The target is ribonuclease P protein component 4, from Nanoarchaeota: MKQKKSKYIYDNIAIDRIRYLYKLSIENIDNIDLSRRYIFILWKIKNKARIRLPDDIRNKFCKRCYTPWIIGKTLRIRIRKGRIIYSCLYCGKVKRFIIRKNLKNI

The starting binder is a nanobody of 116 residues: EVKLVESGGGLVQPGGSLRLSCAASGSISSDFVFGWYRQTPGKQRDLVADILSKGVKRYGDSVKGRFTISRDNTKNTVYLQMNSLKPEDTAVYYCYGFDLGIQEYWGQGTQVTVSS

Computed backbone of the complex, before any changes:
Amino acid sequence: MKQKKSKYIYDNIAIDRIRYLYKLSIENIDNIDLSRRYIFILWKIKNKARIRLPDDIRNKFCKRCYTPWIIGKTLRIRIRKGRIIYSCLYCGKVKRFIIRKNLKNI
Amino acid sequence: EVKLVESGGGLVQPGGSLRLSCAASGSISSDFVFGWYRQTPGKQRDLVADILSKGVKRYGDSVKGRFTISRDNTKNTVYLQMNSLKPEDTAVYYCYGFDLGIQEYWGQGTQVTVSS
């Protein structure tokens, strides 16, 4: 019986896999290399399936080094001069958000 | 190339048990995830259970406590022990494999029918 090799066919399965890998990355935060590997894999799934990451995951890891962000452990947040500043404590990447009247996507 | 070969489906009475097996042929990674999905006509495939190479297991809510997933890494085989079967468990059960976010694999499916 022949099985078809394919990209992700079902968006609900891809999303479920992404959520599971994110959960695993957090559960394995004390093994940072494994944790980052899970984030990297979920990023590849998102790209292959051509889907948007769930809103509750999209801004919860570093896009440079794939470290999941935990405030006070892997992420520092500061507010300065009308800006919200995220600093990845693993790789040093800084991401700045301007505080706007209607901030829905920080 | 990885191929998934399923066995163990069939007809069973309510309250009965079945054991599904799925063997992977070919080379699989040390991070290969095995799983089972099921599908009824007109619906999406739903997760039944999956299992990591390290043995971490996950179950769908409707089967938790009744189904047990396991794997034998020396045989590259995943098993699904289904106990206390209900008519609602009637579906086509698909073996699923997932290799490092690069490739998913599906078996052809095996019918499980729970009917008196």
């Amino acid at each position: 019986m022949k099985q078809k090799k394919s990209k992700y066919i079902y968006d609900n399965i891809a999303i479920d896999r992404i959520r599971y890998l994110y959960k695993l990355s957090i559960e394995n935060i004390d093994n940072i290399d494994l944790s980052r590997r899970y984030i990297f894999i979920l990023w590849k799934i998102k790209n292959k399936a051509r889907i948007r990451l769930p809103d509750d995951i999209r801004n919860k890891f570093c896009k440079r080094c794939y470290t999941p962000w935990i405030i006070g452990k892997t992420l520092r947040i500061r507010i300065r001069k009308g800006r919200i500043i995220y600093s990845c404590l693993y790789c040093g990447k800084v991401k700045r958000f301007i505080i706007r009247k209607n901030l829905k996507n920080i | 190339e990885v191929k998934l070969v399923e066995s163990g489906g069939g007809l069973v009475q309510p309250g009965g048990s079945l054991r599904l097996s799925c063997a992977a042929s070919g080379s699989i990674s040390s991070d290969f995830v095995f799983g089972w999905y099921r599908q009824t006509p007109g619906k999406q495939r739903d997760l039944v259970a999956d299992i990591l190479s390290k043995g971490v297991k996950r179950y769908g809510d409707s089967v938790k406590g009744r189904f047990t997933i396991s794997r034998d890494n020396t045989k590259n085989t995943v098993y699904l022990q289904m106990n206390s079967l209900k008519p609602e468990d009637t579906a086509v059960y698909y073996c699923y494999g997932f290799d490092l976010g690069i490739q998913e694999y599906w078996g052809q499916g095996t019918q499980v029918t729970v009917s008196s």

The site is a largely helical surface that includes the target's Ile13, Asp16, Arg17, Tyr20, Ile45 and Lys48, flanked by a loop carrying Tyr8 to Tyr10. The nanobody meets it with both its CDR loops and its framework. Residues are numbered sequentially along each chain, not by an antibody scheme.

Every structure and binding effect here is computed rather than measured. Each variant is built on the best design so far, the incumbent, and compared with it.

The first variant puts methionine in place of Arg58 in CDR2 and tryptophan in place of Phe98 in CDR3. It is predicted to grip the target more loosely than the incumbent, and yields no reliable pose. Arg58 forms a salt bridge with the target's Asp16 and rests against Tyr20, while Phe98 lies against the target's Tyr8 and Ile45. Methionine cannot keep the bridge, though either edit could be responsible.

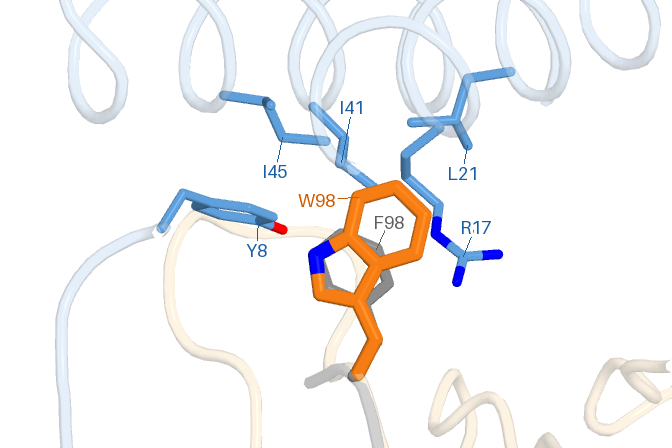
Tryptophan in place of Phe98, overlaid on the incumbent's pose near the target's Tyr8 and Ile45, with the old side chain gray, the new one orange and target residues blue. Dashes in these pictures mark polar contacts in a single prediction; some don't hold up in repeat predictions, and the text doesn't count them.

Next come isoleucine in place of Val33, methionine in place of Arg58 and leucine in place of Ile102. For predicted binding, the set is detrimental, and its placement is uncertain. Val33 only grazes the target's Arg17, and Ile102 bonds to the target's Lys48 through its backbone. Those two swaps are conservative, so suspicion falls on the missing charge at 58.

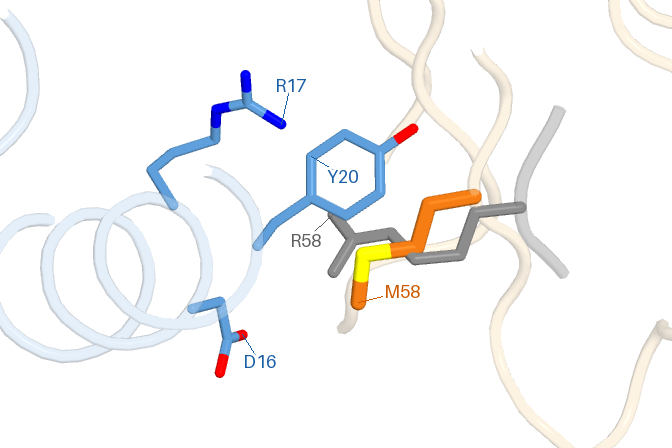
Methionine in place of Arg58, beside the target's Asp16, Arg17 and Tyr20.

Once isoleucine is in place of Arg58, asparagine in place of Gln103 and aspartate in place of Glu104, predicted affinity is lower. No dependable pose emerges. Isoleucine cannot pair with the target's Asp16, and the shorter aspartate may miss the hydrogen bond Glu104 makes to the backbone of the target's Ile9.

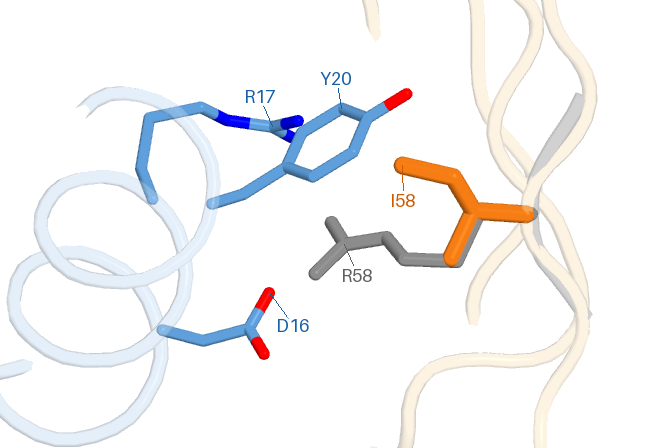
Isoleucine in place of Arg58, overlaid on the incumbent's pose by the target's Asp16, Arg17 and Tyr20.

Tyrosine in place of Arg58, methionine in place of Glu104 and arginine in place of Tyr105 send predicted binding down, with no clear docking. Tyr105 has no steady contact to lose, but the other two edits remove charged groups that bond to the target.

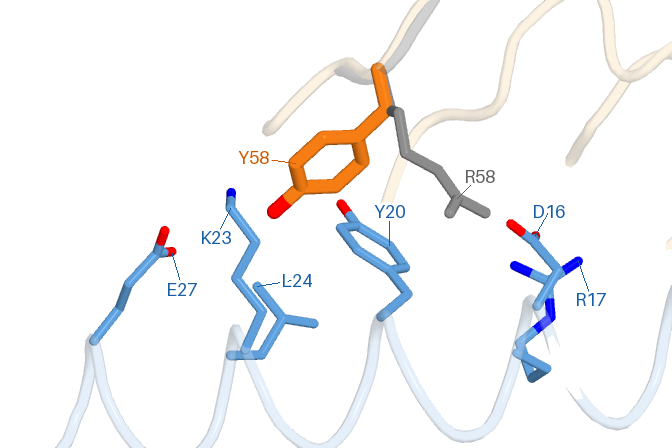
Tyrosine in place of Arg58, overlaid on the incumbent's pose near the target's Asp16, Arg17 and Tyr20.

Carrying lysine in place of Val33, arginine in place of Tyr96 and tryptophan in place of Phe98, the binder is expected to bind worse. Its position is unresolved. Val33 and Tyr96 both brush the target's Arg17, so new positive charges there could be repelled.

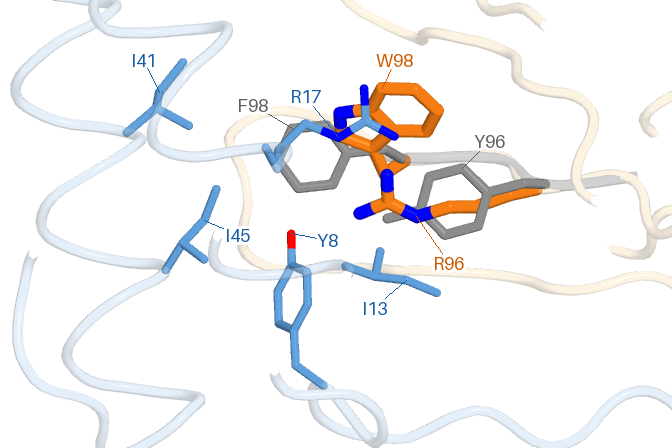
Tryptophan in place of Phe98 and arginine in place of Tyr96, overlaid on the incumbent's pose near the target's Tyr8, Ile13 and Arg17.

When proline in place of Val56 and methionine in place of Leu100 are modeled, the complex is about as stable as before. Both original residues touch the target only lightly. Pro56 now leans on the target's Leu24, and the backbone of Met100 bonds to the target's Lys44. These contacts bring no clear gain, and the edits are not kept.

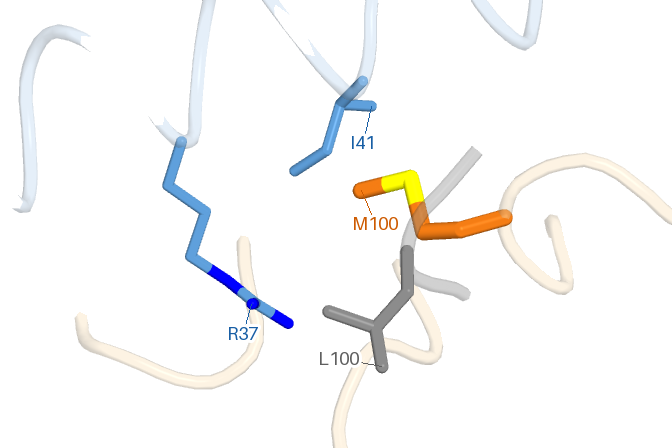
Methionine in place of Leu100, near the target's Arg37 and Ile41.

With glycine in place of Arg58 and serine in place of Gln103, the predicted grip is looser and the pose uncertain. Gln103 scarcely reaches the target, so the likelier cost is glycine, which has no side chain to offer the target's Asp16 or Tyr20.

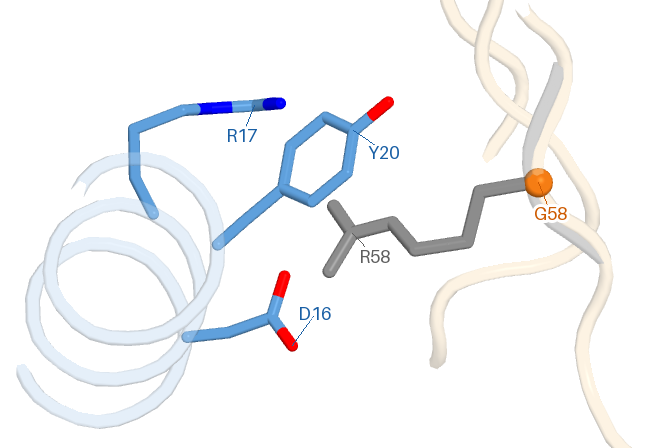
Glycine in place of Arg58, overlaid on the incumbent's pose by the target's Asp16, Arg17 and Tyr20.

Lysine in place of Asp31 in CDR1, with leucine in place of Tyr96, is detrimental to computed binding. The model finds no convincing arrangement. Asp31 pairs with the target's Arg37, and reversing its charge could turn attraction into repulsion. Losing the ring at 96 may also matter.

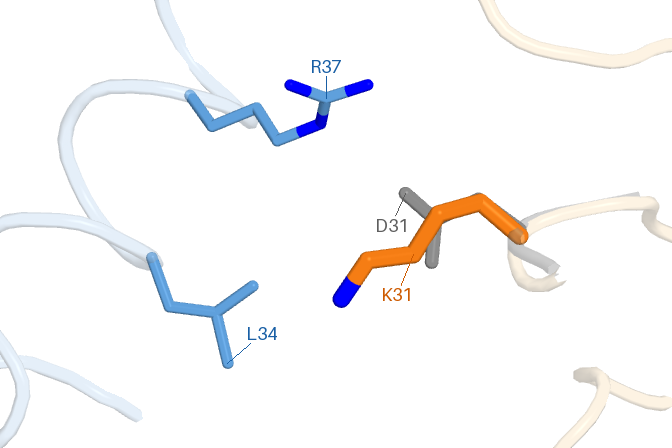
Lysine in place of Asp31, overlaid on the incumbent's pose near the target's Leu34 and Arg37.

Once the sequence has proline in place of Leu52, arginine in place of Tyr96 and tyrosine in place of Phe98, expected affinity is lower, without a trustworthy pose. Proline may distort CDR2, arginine again brings positive charge near the target's Arg17, and tyrosine adds a hydroxyl to a largely nonpolar contact.

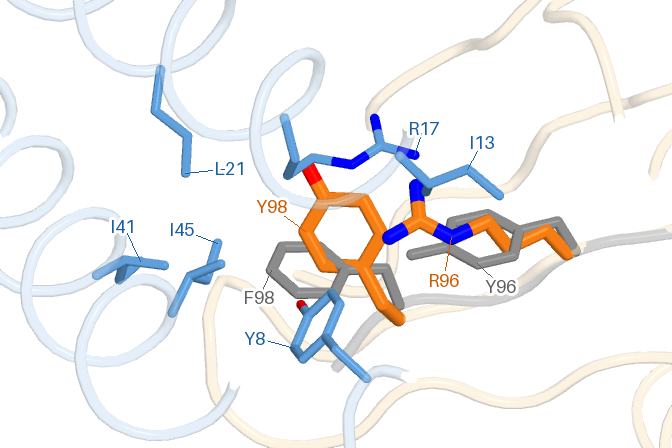
Tyrosine in place of Phe98 and arginine in place of Tyr96, overlaid on the incumbent's pose near the target's Tyr8, Arg17 and Ile45.

Threonine in place of Leu52, serine in place of Gly101 and asparagine in place of Gln103 take predicted binding down and leave the docking unsettled. All three original residues merely skim the target, so the contacts do not explain the result.

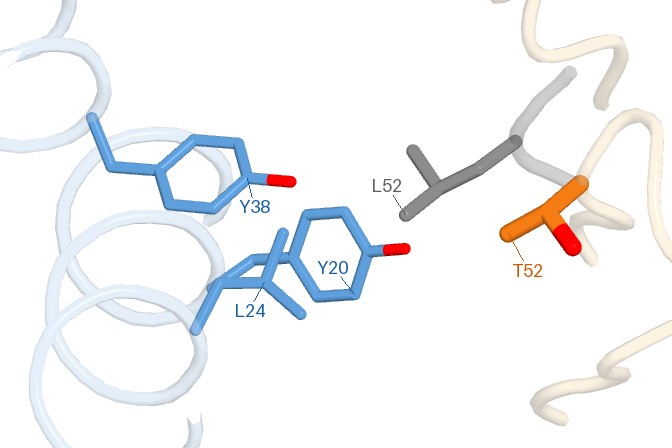
Threonine in place of Leu52, near the target's Tyr20, Leu24 and Tyr38.

Carrying tyrosine in place of Leu52 and serine in place of Lys54, the binder is predicted to bind worse, and cannot be placed reliably. Leu52 is in glancing contact with the target's Leu24 and Tyr38, and Lys54 with its Leu34. No strong interaction is removed, and the cause is unclear.

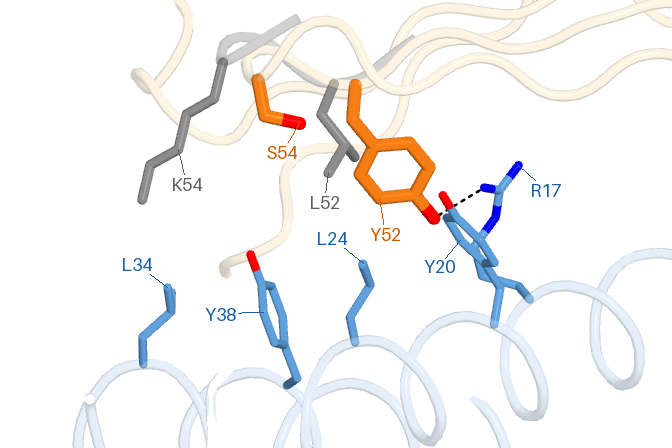
Tyrosine in place of Leu52 and serine in place of Lys54, near the target's Leu24, Leu34 and Tyr38.

When histidine in place of Arg58 and serine in place of Gln103 are modeled, the complex is destabilized and its geometry doubtful. Histidine is shorter than arginine and mostly uncharged at neutral pH, probably making it a poor partner for the target's Asp16.

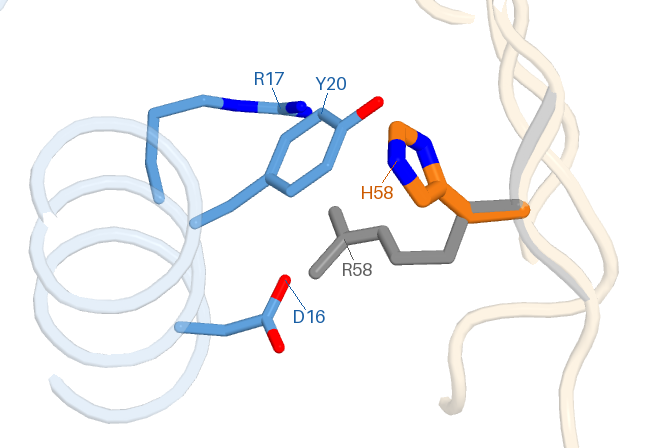
Histidine in place of Arg58, overlaid on the incumbent's pose by the target's Asp16, Arg17 and Tyr20.

Given arginine in place of Tyr96 and glutamine in place of Tyr105, the binder is expected to hold the target more loosely. No firm pose results. Since Tyr105 makes no lasting contact, position 96, close to the target's Tyr8, Ile13 and Arg17, is the stronger suspect.

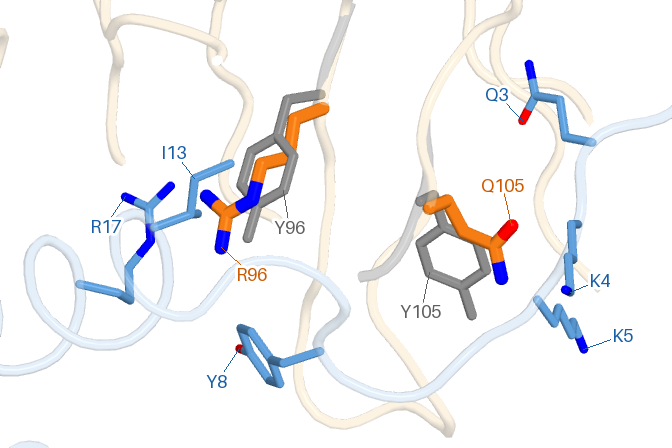
Arginine in place of Tyr96 and glutamine in place of Tyr105, overlaid on the incumbent's pose near the target's Lys5, Tyr8 and Arg17.

Asparagine in place of Arg58, alanine in place of Tyr96 and tryptophan in place of Tyr105 are together detrimental to predicted binding, with the pose undetermined. The variant gives up both the charge facing the target's Asp16 and the ring near its Arg17, and those costs cannot be separated.

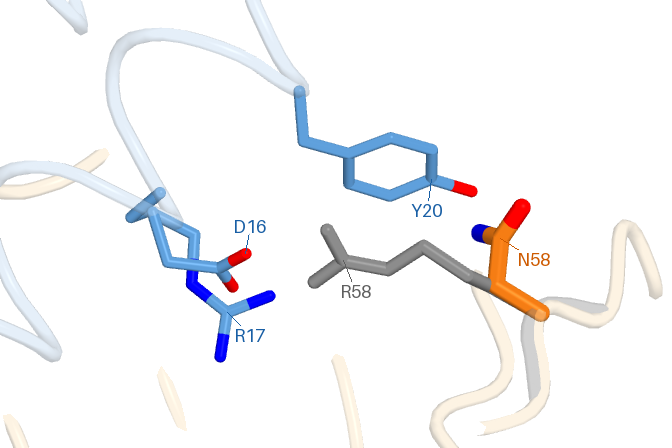
Asparagine in place of Arg58, overlaid on the incumbent's pose by the target's Asp16, Arg17 and Tyr20.

Once tryptophan is in place of Phe98, leucine in place of Ile102 and asparagine in place of Gln103, predicted affinity is far higher. This variant becomes the incumbent, and its pose shifts. Where Phe98 met the target's Tyr8 and Ile45, Trp98 lies against its Arg17, Tyr20 and Leu21, a patch that plausibly suits a broad aromatic ring. Leu102 trades the backbone bond to the target's Lys48 for packing against Lys44, and Asn103 has no steady contact.

Elsewhere, the binder's Leu52 and Ser53 engage the target's Tyr20. The binder's Asp31 and Asp50 lose their salt bridges, Asp50 ends up near the target's like-charged Asp16, and the binder's Gln44 loses its hydrogen bond to the target's Asn12. Each of these edits appeared earlier in a losing variant, so the credit belongs to the combination, here with Arg58 and Tyr96 intact.

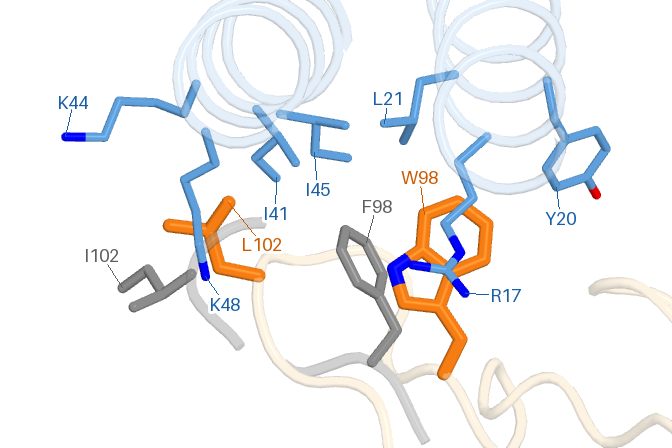
Tryptophan in place of Phe98 and leucine in place of Ile102, with the target's Arg17, Tyr20, Leu21 and Lys44.

Glycine in place of Ser53, threonine in place of Arg58 and asparagine in place of Tyr96 bring predicted binding down against the new incumbent. The hydrogen bonds from Ser53 to the target's Tyr20 disappear, as does the bridge from Arg58 to its Asp16. Asn96 keeps a hydrogen bond to the target's Arg17 but loses the packing that tyrosine supplied. Relief of the like-charge contact at the binder's Asp50 apparently does not compensate.

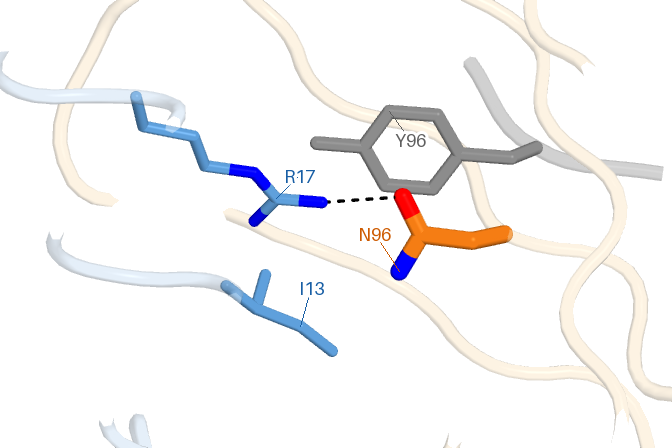
Asparagine in place of Tyr96, near the target's Ile13 and Arg17.

Carrying methionine in place of Phe34 and asparagine in place of Leu52, the binder is predicted to bind better, and both edits are carried forward. Position 34 has no steady target contact before or after, and Asn52 only grazes the target's Tyr20, which Leu52 pressed against. The pose shifts again: the binder's Arg58 regains its packing on that tyrosine, Ser53 loses its bonds to it, and Asp50 moves clear of the target's Asp16. The benefit may come from this resettling, and neither edit can be credited alone.

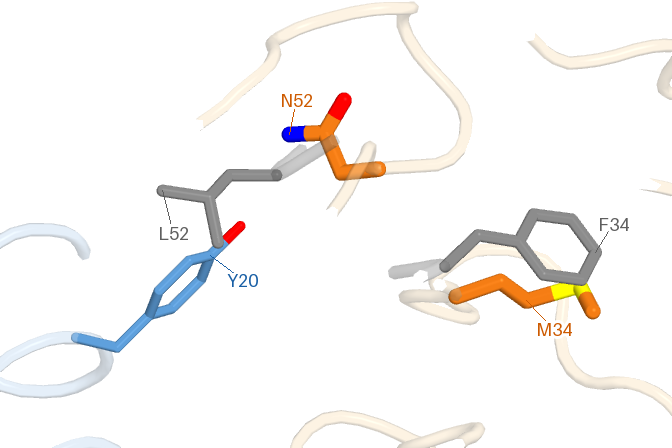
Asparagine in place of Leu52 and methionine in place of Phe34, with the target's Tyr20.

When histidine in place of Arg58, valine in place of Tyr96 and glutamine in place of Leu102 are modeled, the complex is strongly destabilized. His58 still rests on the target's Tyr20 but forms no salt bridge, and Val96 hardly reaches the target's Arg17. Gln102 stays against the target's Lys44 and gains a backbone bond to Lys7, but leaves Ile45. Even with a new bond from the binder's Tyr37 to the target's Asp16, the lost charge pair and packing seem to dominate.

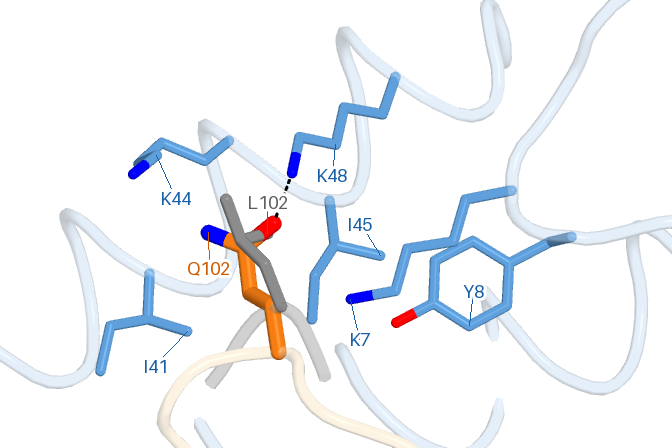
Glutamine in place of Leu102, near the target's Lys7, Lys44 and Ile45.

The best design overall carries Met34, Asn52, Trp98, Leu102 and Asn103. It has a confidently modeled interface and is predicted to bind far better than the starting nanobody.

Its sequence is: EVKLVESGGGLVQPGGSLRLSCAASGSISSDFVMGWYRQTPGKQRDLVADINSKGVKRYGDSVKGRFTISRDNTKNTVYLQMNSLKPEDTAVYYCYGWDLGLNEYWGQGTQVTVSS

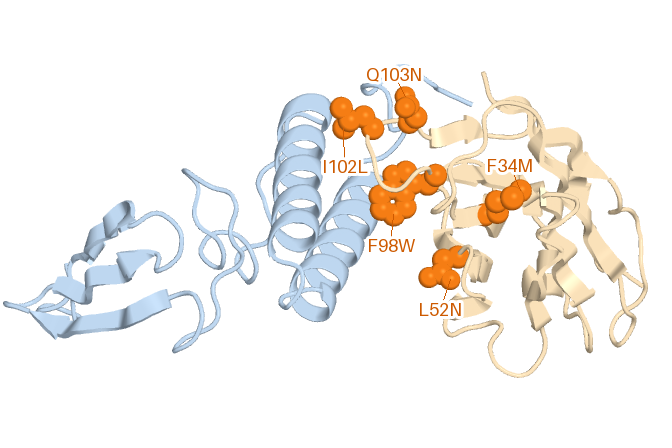
The whole final complex, with the target pale blue, the binder pale orange and side chains that differ from the start as orange spheres.

For this target, the predictions favor a long, positively charged side chain at binder position 58, bridging to the target's Asp16 and lying against Tyr20. They favor surrounding the target's Arg17 with the binder's aromatic Tyr96 and Trp98, a hydrogen bond from Tyr37 and a salt bridge from Glu104. Every variant that replaces Arg58 or Tyr96 is predicted to bind worse, although always alongside other edits.

Nonpolar packing completes the modeled interface. Trp98 also covers the target's Tyr20 and Leu21, Leu100 meets its Tyr20 and Leu24, and Leu102 meets its Lys44 and Ile45. In the framework, Tyr37 and Trp106 sit on the target's Ile13, while Gln44 and Arg45 hold its Asn12 and Tyr10. The predictions argue against removing the charge at 58, shrinking the ring at 96 or putting a positive charge there, and against judging an edit such as Trp98 apart from the changes that accompany it.